# Mutational analysis of a nanobody designed against the RseP PDZ domain

Target, a PDZ domain of Escherichia coli RseP (regulator of sigma-E protease): IEPVLENVQPNSAASKAGLQAGDRIVKVDGQPLTQWVTFVMLVRDNPGKSLALEIERQGSPLSLTLIPESKPGNGKAIGFVGIEPKVI

Starting nanobody (VHH): EVQLVESGGGVVQPGRSLRLSCAASGFTFSSHPMHWVRQAPGKGLEWIGNIDEGGSTDYNPSLKSLVTISRDDSTNTLYLQMNSLRAEDTAIYYCARVNFKLGRDDDDDTSWGKGTLVTVSS

Numbering is sequential along each chain and follows no antibody scheme. All structures here are computed, so every binding effect is a prediction rather than a measurement.

The site comprises a largely hydrophobic target helix, W36 to D45, and the neighbouring stretch from F80 to P85. Binder H35, V98 and T110 lie against the helix, together with framework residues V37, L45, W47 and W112. In CDR3, binder L102 nestles among target W36, F39, V40, V43, R44, V81 and I83, and its backbone hydrogen-bonds to that of V81, G82 and I83. Each mutant is made from, and compared with, the current lead, initially the starting nanobody.

## 1. Binder V98

V to L at position 98 ranks worse. Valine touches target V37 and V40, whereas the leucine mutant has no reliable pose. The longer side chain may not fit against the helix.

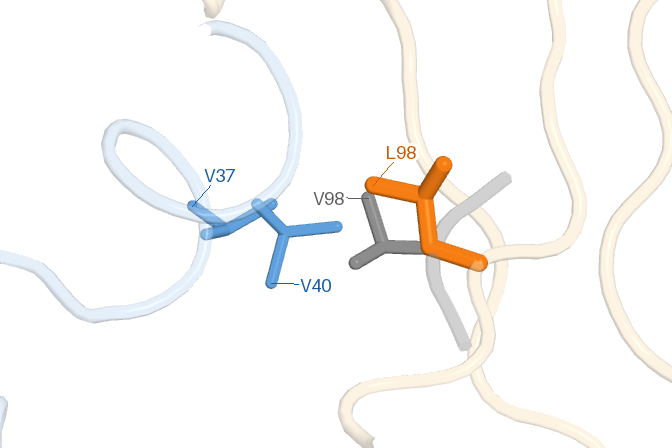
V to L at position 98, with the old side chain in gray, the new one in orange and target V37 and V40 in blue. In every panel, a dashed line is a polar contact in that particular model; the text counts only contacts that most of the models share.

## 2. Binder K101

K to H at position 101 is predicted to be neutral. Lysine rests against target E84 and hydrogen-bonds through its backbone to target R44. Histidine holds no consistent contact, suggesting that these interactions are dispensable or offset by new ones, such as binder D108 against target R44.

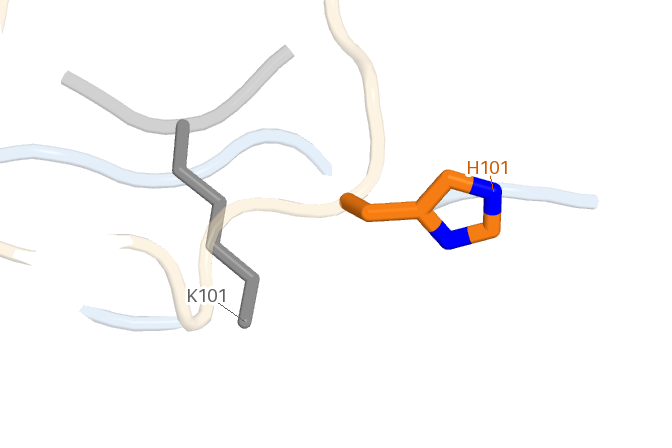
K to H at position 101, with the old binder superposed on the new pose and no target residue near enough to draw.

## 3. Binder K101

K to R at position 101 leaves predicted affinity about the same. Arginine preserves the positive charge and the contact with target E84, but loses the backbone bond to target R44. Contacts elsewhere along the helix shift without net benefit.

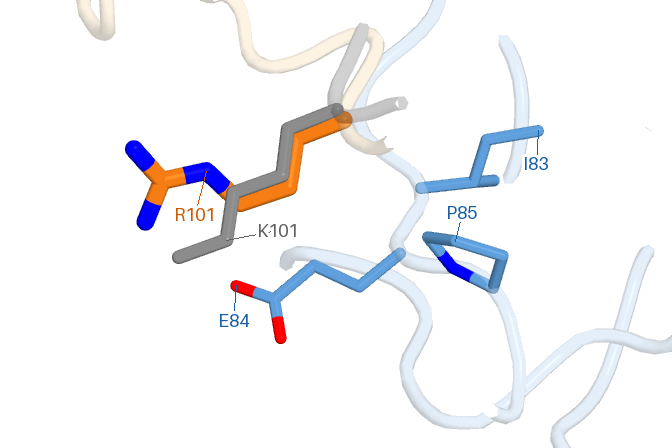
K to R at position 101, beside target I83, E84 and P85.

## 4. Binder V98

With V to M at position 98, predicted affinity falls. Valine's packing on target V37 and V40 gives way to an uncertain pose. Methionine is flexible and still hydrophobic, so length or shape is the likelier problem.

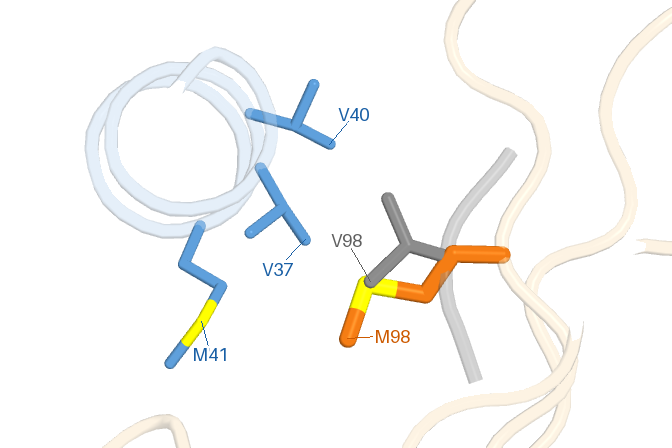
V to M at position 98, with target V37, V40 and M41.

## 5. Binder T110

T to D at position 110 is predicted to be deleterious. Threonine lies against target V40 and R44, while the mutant cannot be placed reliably. Aspartate could in principle pair with the arginine, but a charge beside the valine may be costly.

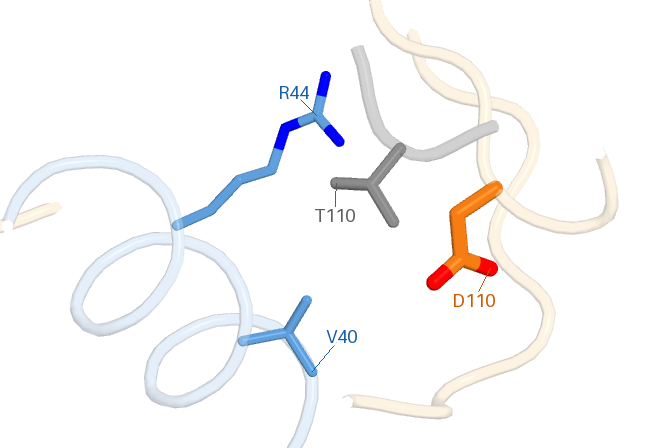
T to D at position 110, near target V40 and R44.

## 6. Binder T110

T to Y at position 110 ranks about level with the current lead. The pose is uncertain, so it is unclear whether the ring replaces threonine's contacts with target V40 and R44. Threonine is retained.

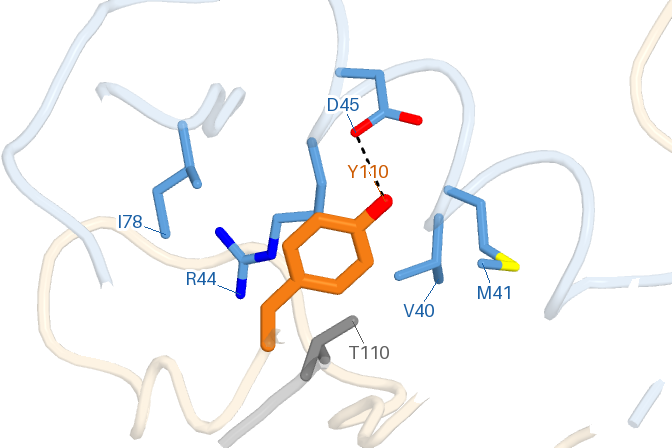
T to Y at position 110, with target V40, M41, R44, D45 and I78.

## 7. Binder T110

T to I at position 110 makes the nanobody less likely to bind, by the model. Isoleucine keeps threonine's branching but lacks its hydroxyl, and no dependable pose emerges. Greater hydrophobicity beside target V40 is apparently not enough.

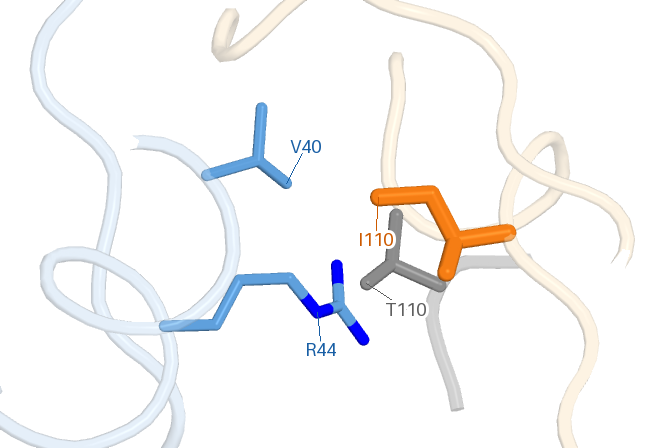
T to I at position 110, beside target V40 and R44.

## 8. Binder F100

F to W at position 100 has little effect on predicted affinity. Tryptophan keeps phenylalanine's packing on target I1 and W36 and the backbone bond to W36, and also reaches target P85. The extra aromatic surface seems to add little.

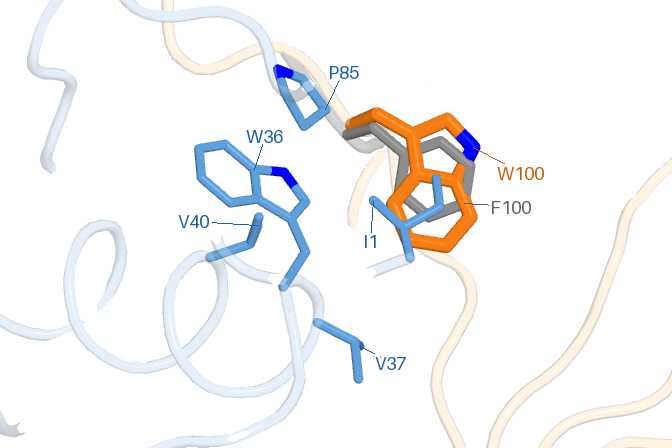
F to W at position 100, among target I1, W36, V37, V40 and P85.

## 9. Binder K101

For K to Y at position 101, the prediction is neutral. Tyrosine lies against target E84 and P85, without lysine's backbone bond to target R44. Histidine, arginine and tyrosine all rank near lysine, suggesting a tolerant position.

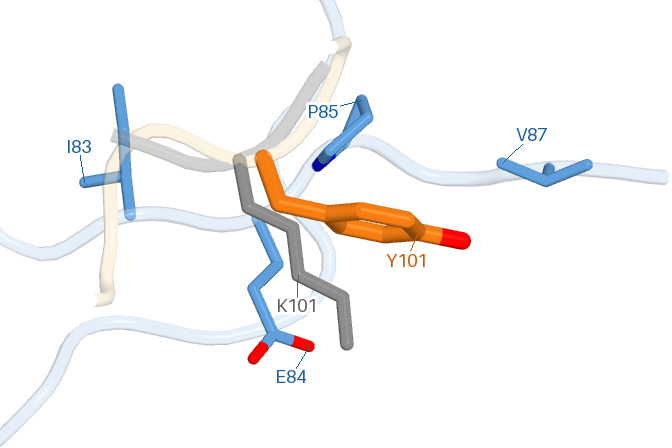
K to Y at position 101, with target I83, E84, P85 and V87.

## 10. Binder T110

T to E at position 110 lowers predicted affinity. No well-defined pose replaces threonine's contacts with target V40 and R44. Neither acidic residue profits from the nearby arginine, and the contacts do not explain why tyrosine alone is tolerated.

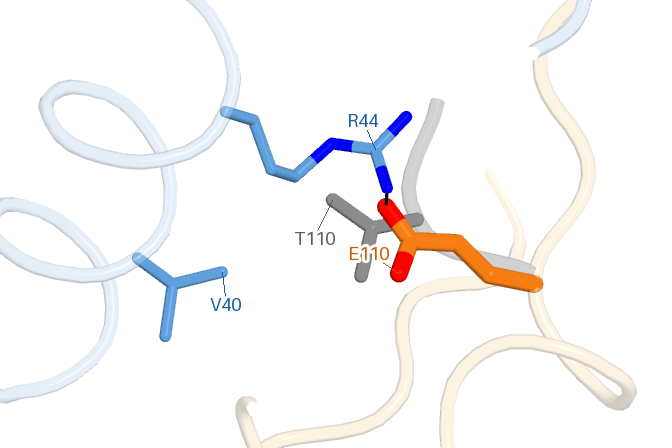
T to E at position 110, near target V40 and R44.

## 11. Binder A96

The modelled interface deteriorates with A to I at position 96. Alanine only grazes target M41, which might suggest room to fill, yet the mutant has no reliable pose. Isoleucine may crowd the helix or the nanobody's own residues.

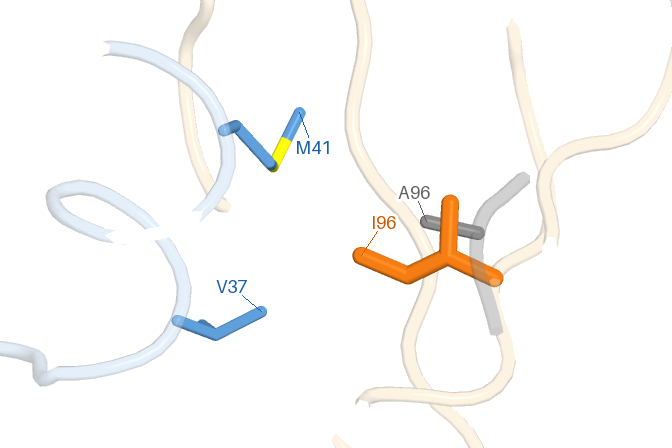
A to I at position 96, beside target V37 and M41.

## 12. Binder V98

V to W at position 98 ranks worse, leaving the starting nanobody as the current lead. The pose is again unresolved. Three larger hydrophobic residues now give the same result, suggesting that space against target V37 and V40 suits compact valine.

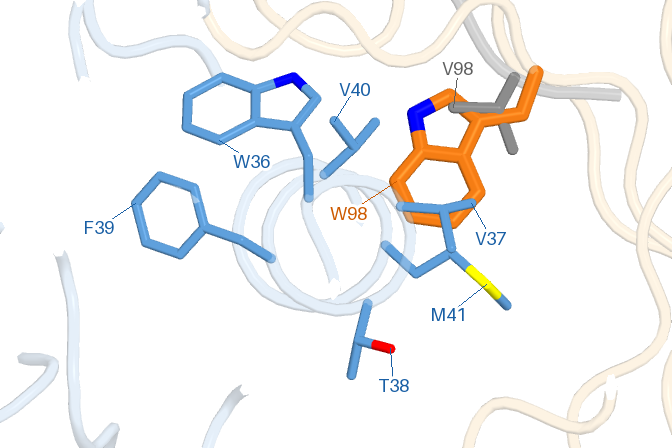
V to W at position 98, superposed on the earlier design's pose, with target W36 through M41.

## 13. Binder F100

F to P at position 100 raises predicted affinity, and this mutant becomes the current lead. Proline keeps the contact with target I1 and the backbone bond to target W36, while trading packing on W36 for target P85.

Binder L45 also gains a contact with target T38. Both new contacts occur in the neutral tryptophan mutant too, so they are unlikely to explain the gain alone. Proline restricts the backbone and may hold CDR3 in a suitable shape.

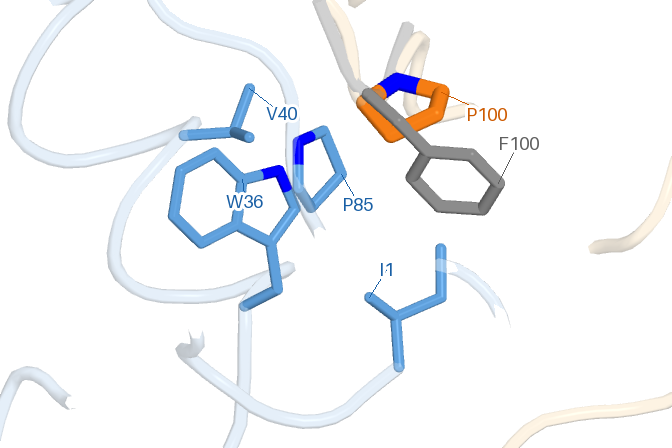
F to P at position 100, with target I1, W36, V40 and P85.

## 14. Binder R104

R to E at position 104 is predicted to be neutral, and the current lead is unchanged. In that lead, arginine hydrogen-bonds to the backbone of target P10 and N11 and touches target F80. Glutamate keeps only the F80 contact, so the lost bonds appear to be minor or compensated.

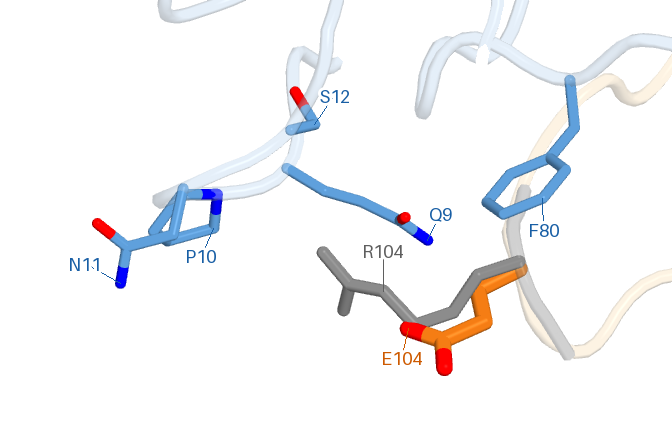
R to E at position 104, with target Q9 through S12 and F80.

## 15. Binder G103

G to D at position 103 ranks about the same and is not kept. Glycine merely brushes target Q9, K71, F80, G82 and I83. Aspartate puts a negative charge near target E84, and repulsion may cancel any benefit of adding a side chain.

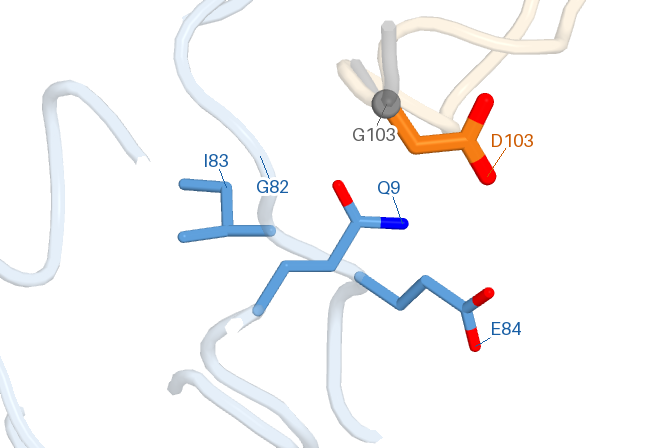
G to D at position 103, near target Q9, G82, I83 and E84.

## 16. Binder H35

With H to K at position 35, predicted affinity falls sharply. This CDR1 histidine rests on target V37, and the lysine mutant cannot be placed with confidence. Replacing a compact ring with a long, charged chain probably carries a high cost against a nonpolar surface.

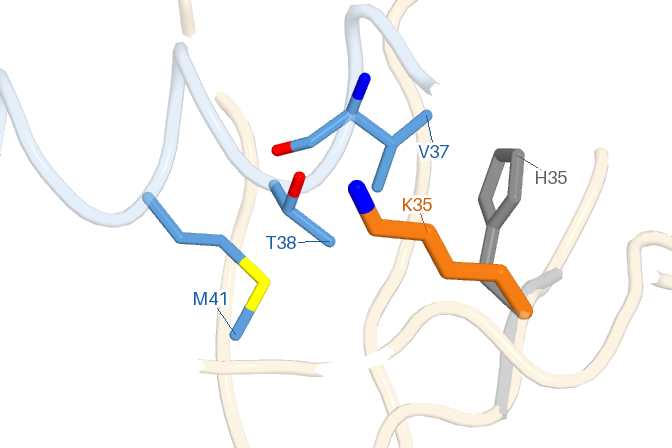
H to K at position 35, superposed on the earlier design's pose, with target V37, T38 and M41.

## 17. Binder G103

G to Y at position 103 improves the modelled interface and joins P100 in the current lead. Where glycine makes only marginal contact, tyrosine hydrogen-bonds to target N7 and E84 and packs against target Q9, G82, I83 and E84. A ring with a polar tip seems well suited to covering this partly polar surface.

Nearby, binder K101 gains a salt bridge to target E84, and a backbone bond to target R44 passes from binder K101 to T110. Binder R104 loses its bond to target N11.

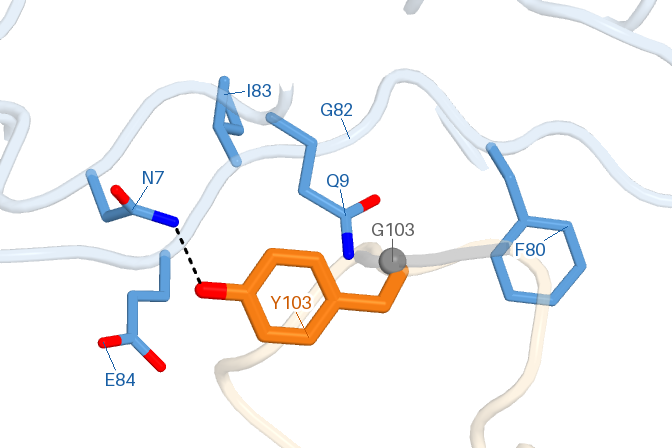
G to Y at position 103, among target N7, Q9, F80, G82, I83 and E84.

## 18. Binder R104

R to Y at position 104 is predicted to be deleterious. Arginine now makes just a backbone bond to target K71. Tyrosine keeps it, packs against target S12, E69, F80 and V81, and hydrogen-bonds to target E69 and the A13 backbone. These added contacts do not explain the decline, and show that a more extensive interface need not rank better.

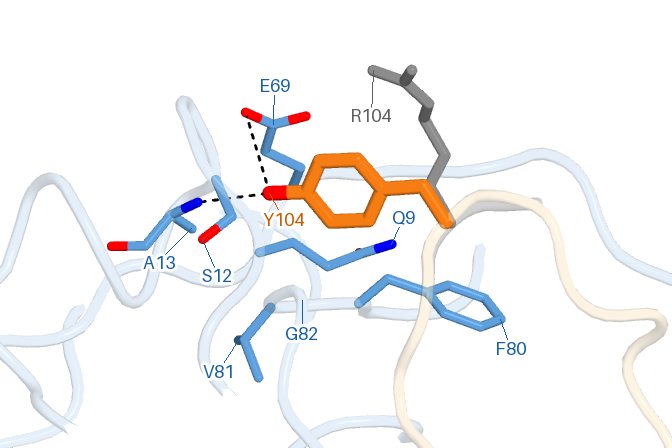
R to Y at position 104, with target S12, A13, E69, F80 and V81.

## 19. Binder R104

R to E at position 104, now alongside binder Y103, ranks better and is carried forward. Glutamate keeps the backbone bond to target K71 and adds packing on K71 and F80. Its charge may suit that lysine, although no salt bridge between them is seen. Binder K101 and Y103 gain backbone bonds to target R44 as T110 loses its own, and binder L102 gains contact with target W36.

The same mutation is neutral in mutant 14, which differs only in having G103. Tyrosine may reposition the loop so that arginine has less to lose and glutamate sits more favorably.

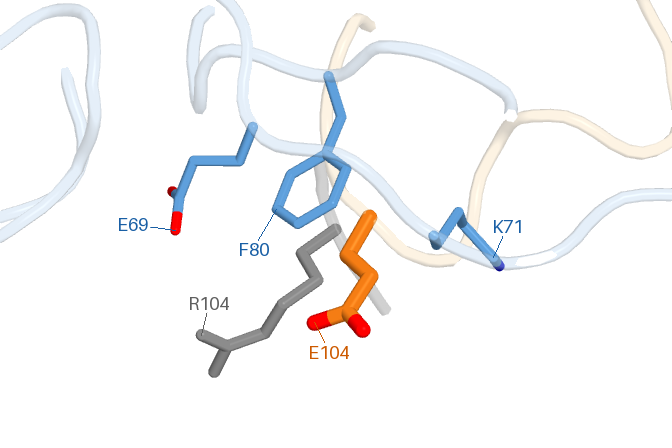
R to E at position 104, beside target E69, K71 and F80.

## Final design

The best design combines F to P at position 100, G to Y at position 103 and R to E at position 104. It ranks far better than the starting nanobody, and its interface is predicted with confidence.

Final nanobody: EVQLVESGGGVVQPGRSLRLSCAASGFTFSSHPMHWVRQAPGKGLEWIGNIDEGGSTDYNPSLKSLVTISRDDSTNTLYLQMNSLRAEDTAIYYCARVNPKLYEDDDDDTSWGKGTLVTVSS

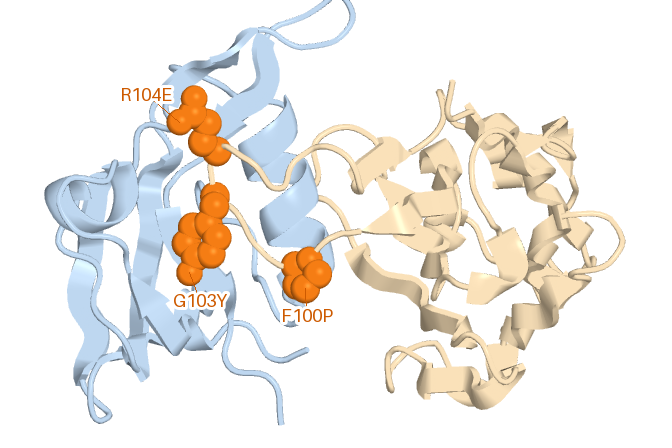
The final complex, with the target in pale blue, the binder in pale orange and the mutated side chains as orange spheres.

## What the predictions favor

Against the target helix, the predictions favor keeping the original surface: binder H35, small A96 and compact V98, surrounded by hydrophobic V37, L45, W47 and W112. Binder L102 appears to anchor CDR3 through nonpolar packing and backbone pairing with target V81 to I83. Its role and those of the framework residues are inferred from contacts alone, since none is mutated.

The predicted gains cluster around L102. They favor rigid proline at position 100, a hydrogen-bonding aromatic at 103 facing target N7 and E84, and, with that tyrosine present, glutamate at 104 near target K71. Binder K101 and D107 form salt bridges to target E84 and K71, respectively, in the final model, although position 101 tolerates several substitutions in the starting design.

The predictions disfavor lysine at binder position 35 most strongly. They also argue against added bulk at 96 or 98, acidic residues or isoleucine at 110, and tyrosine at 104.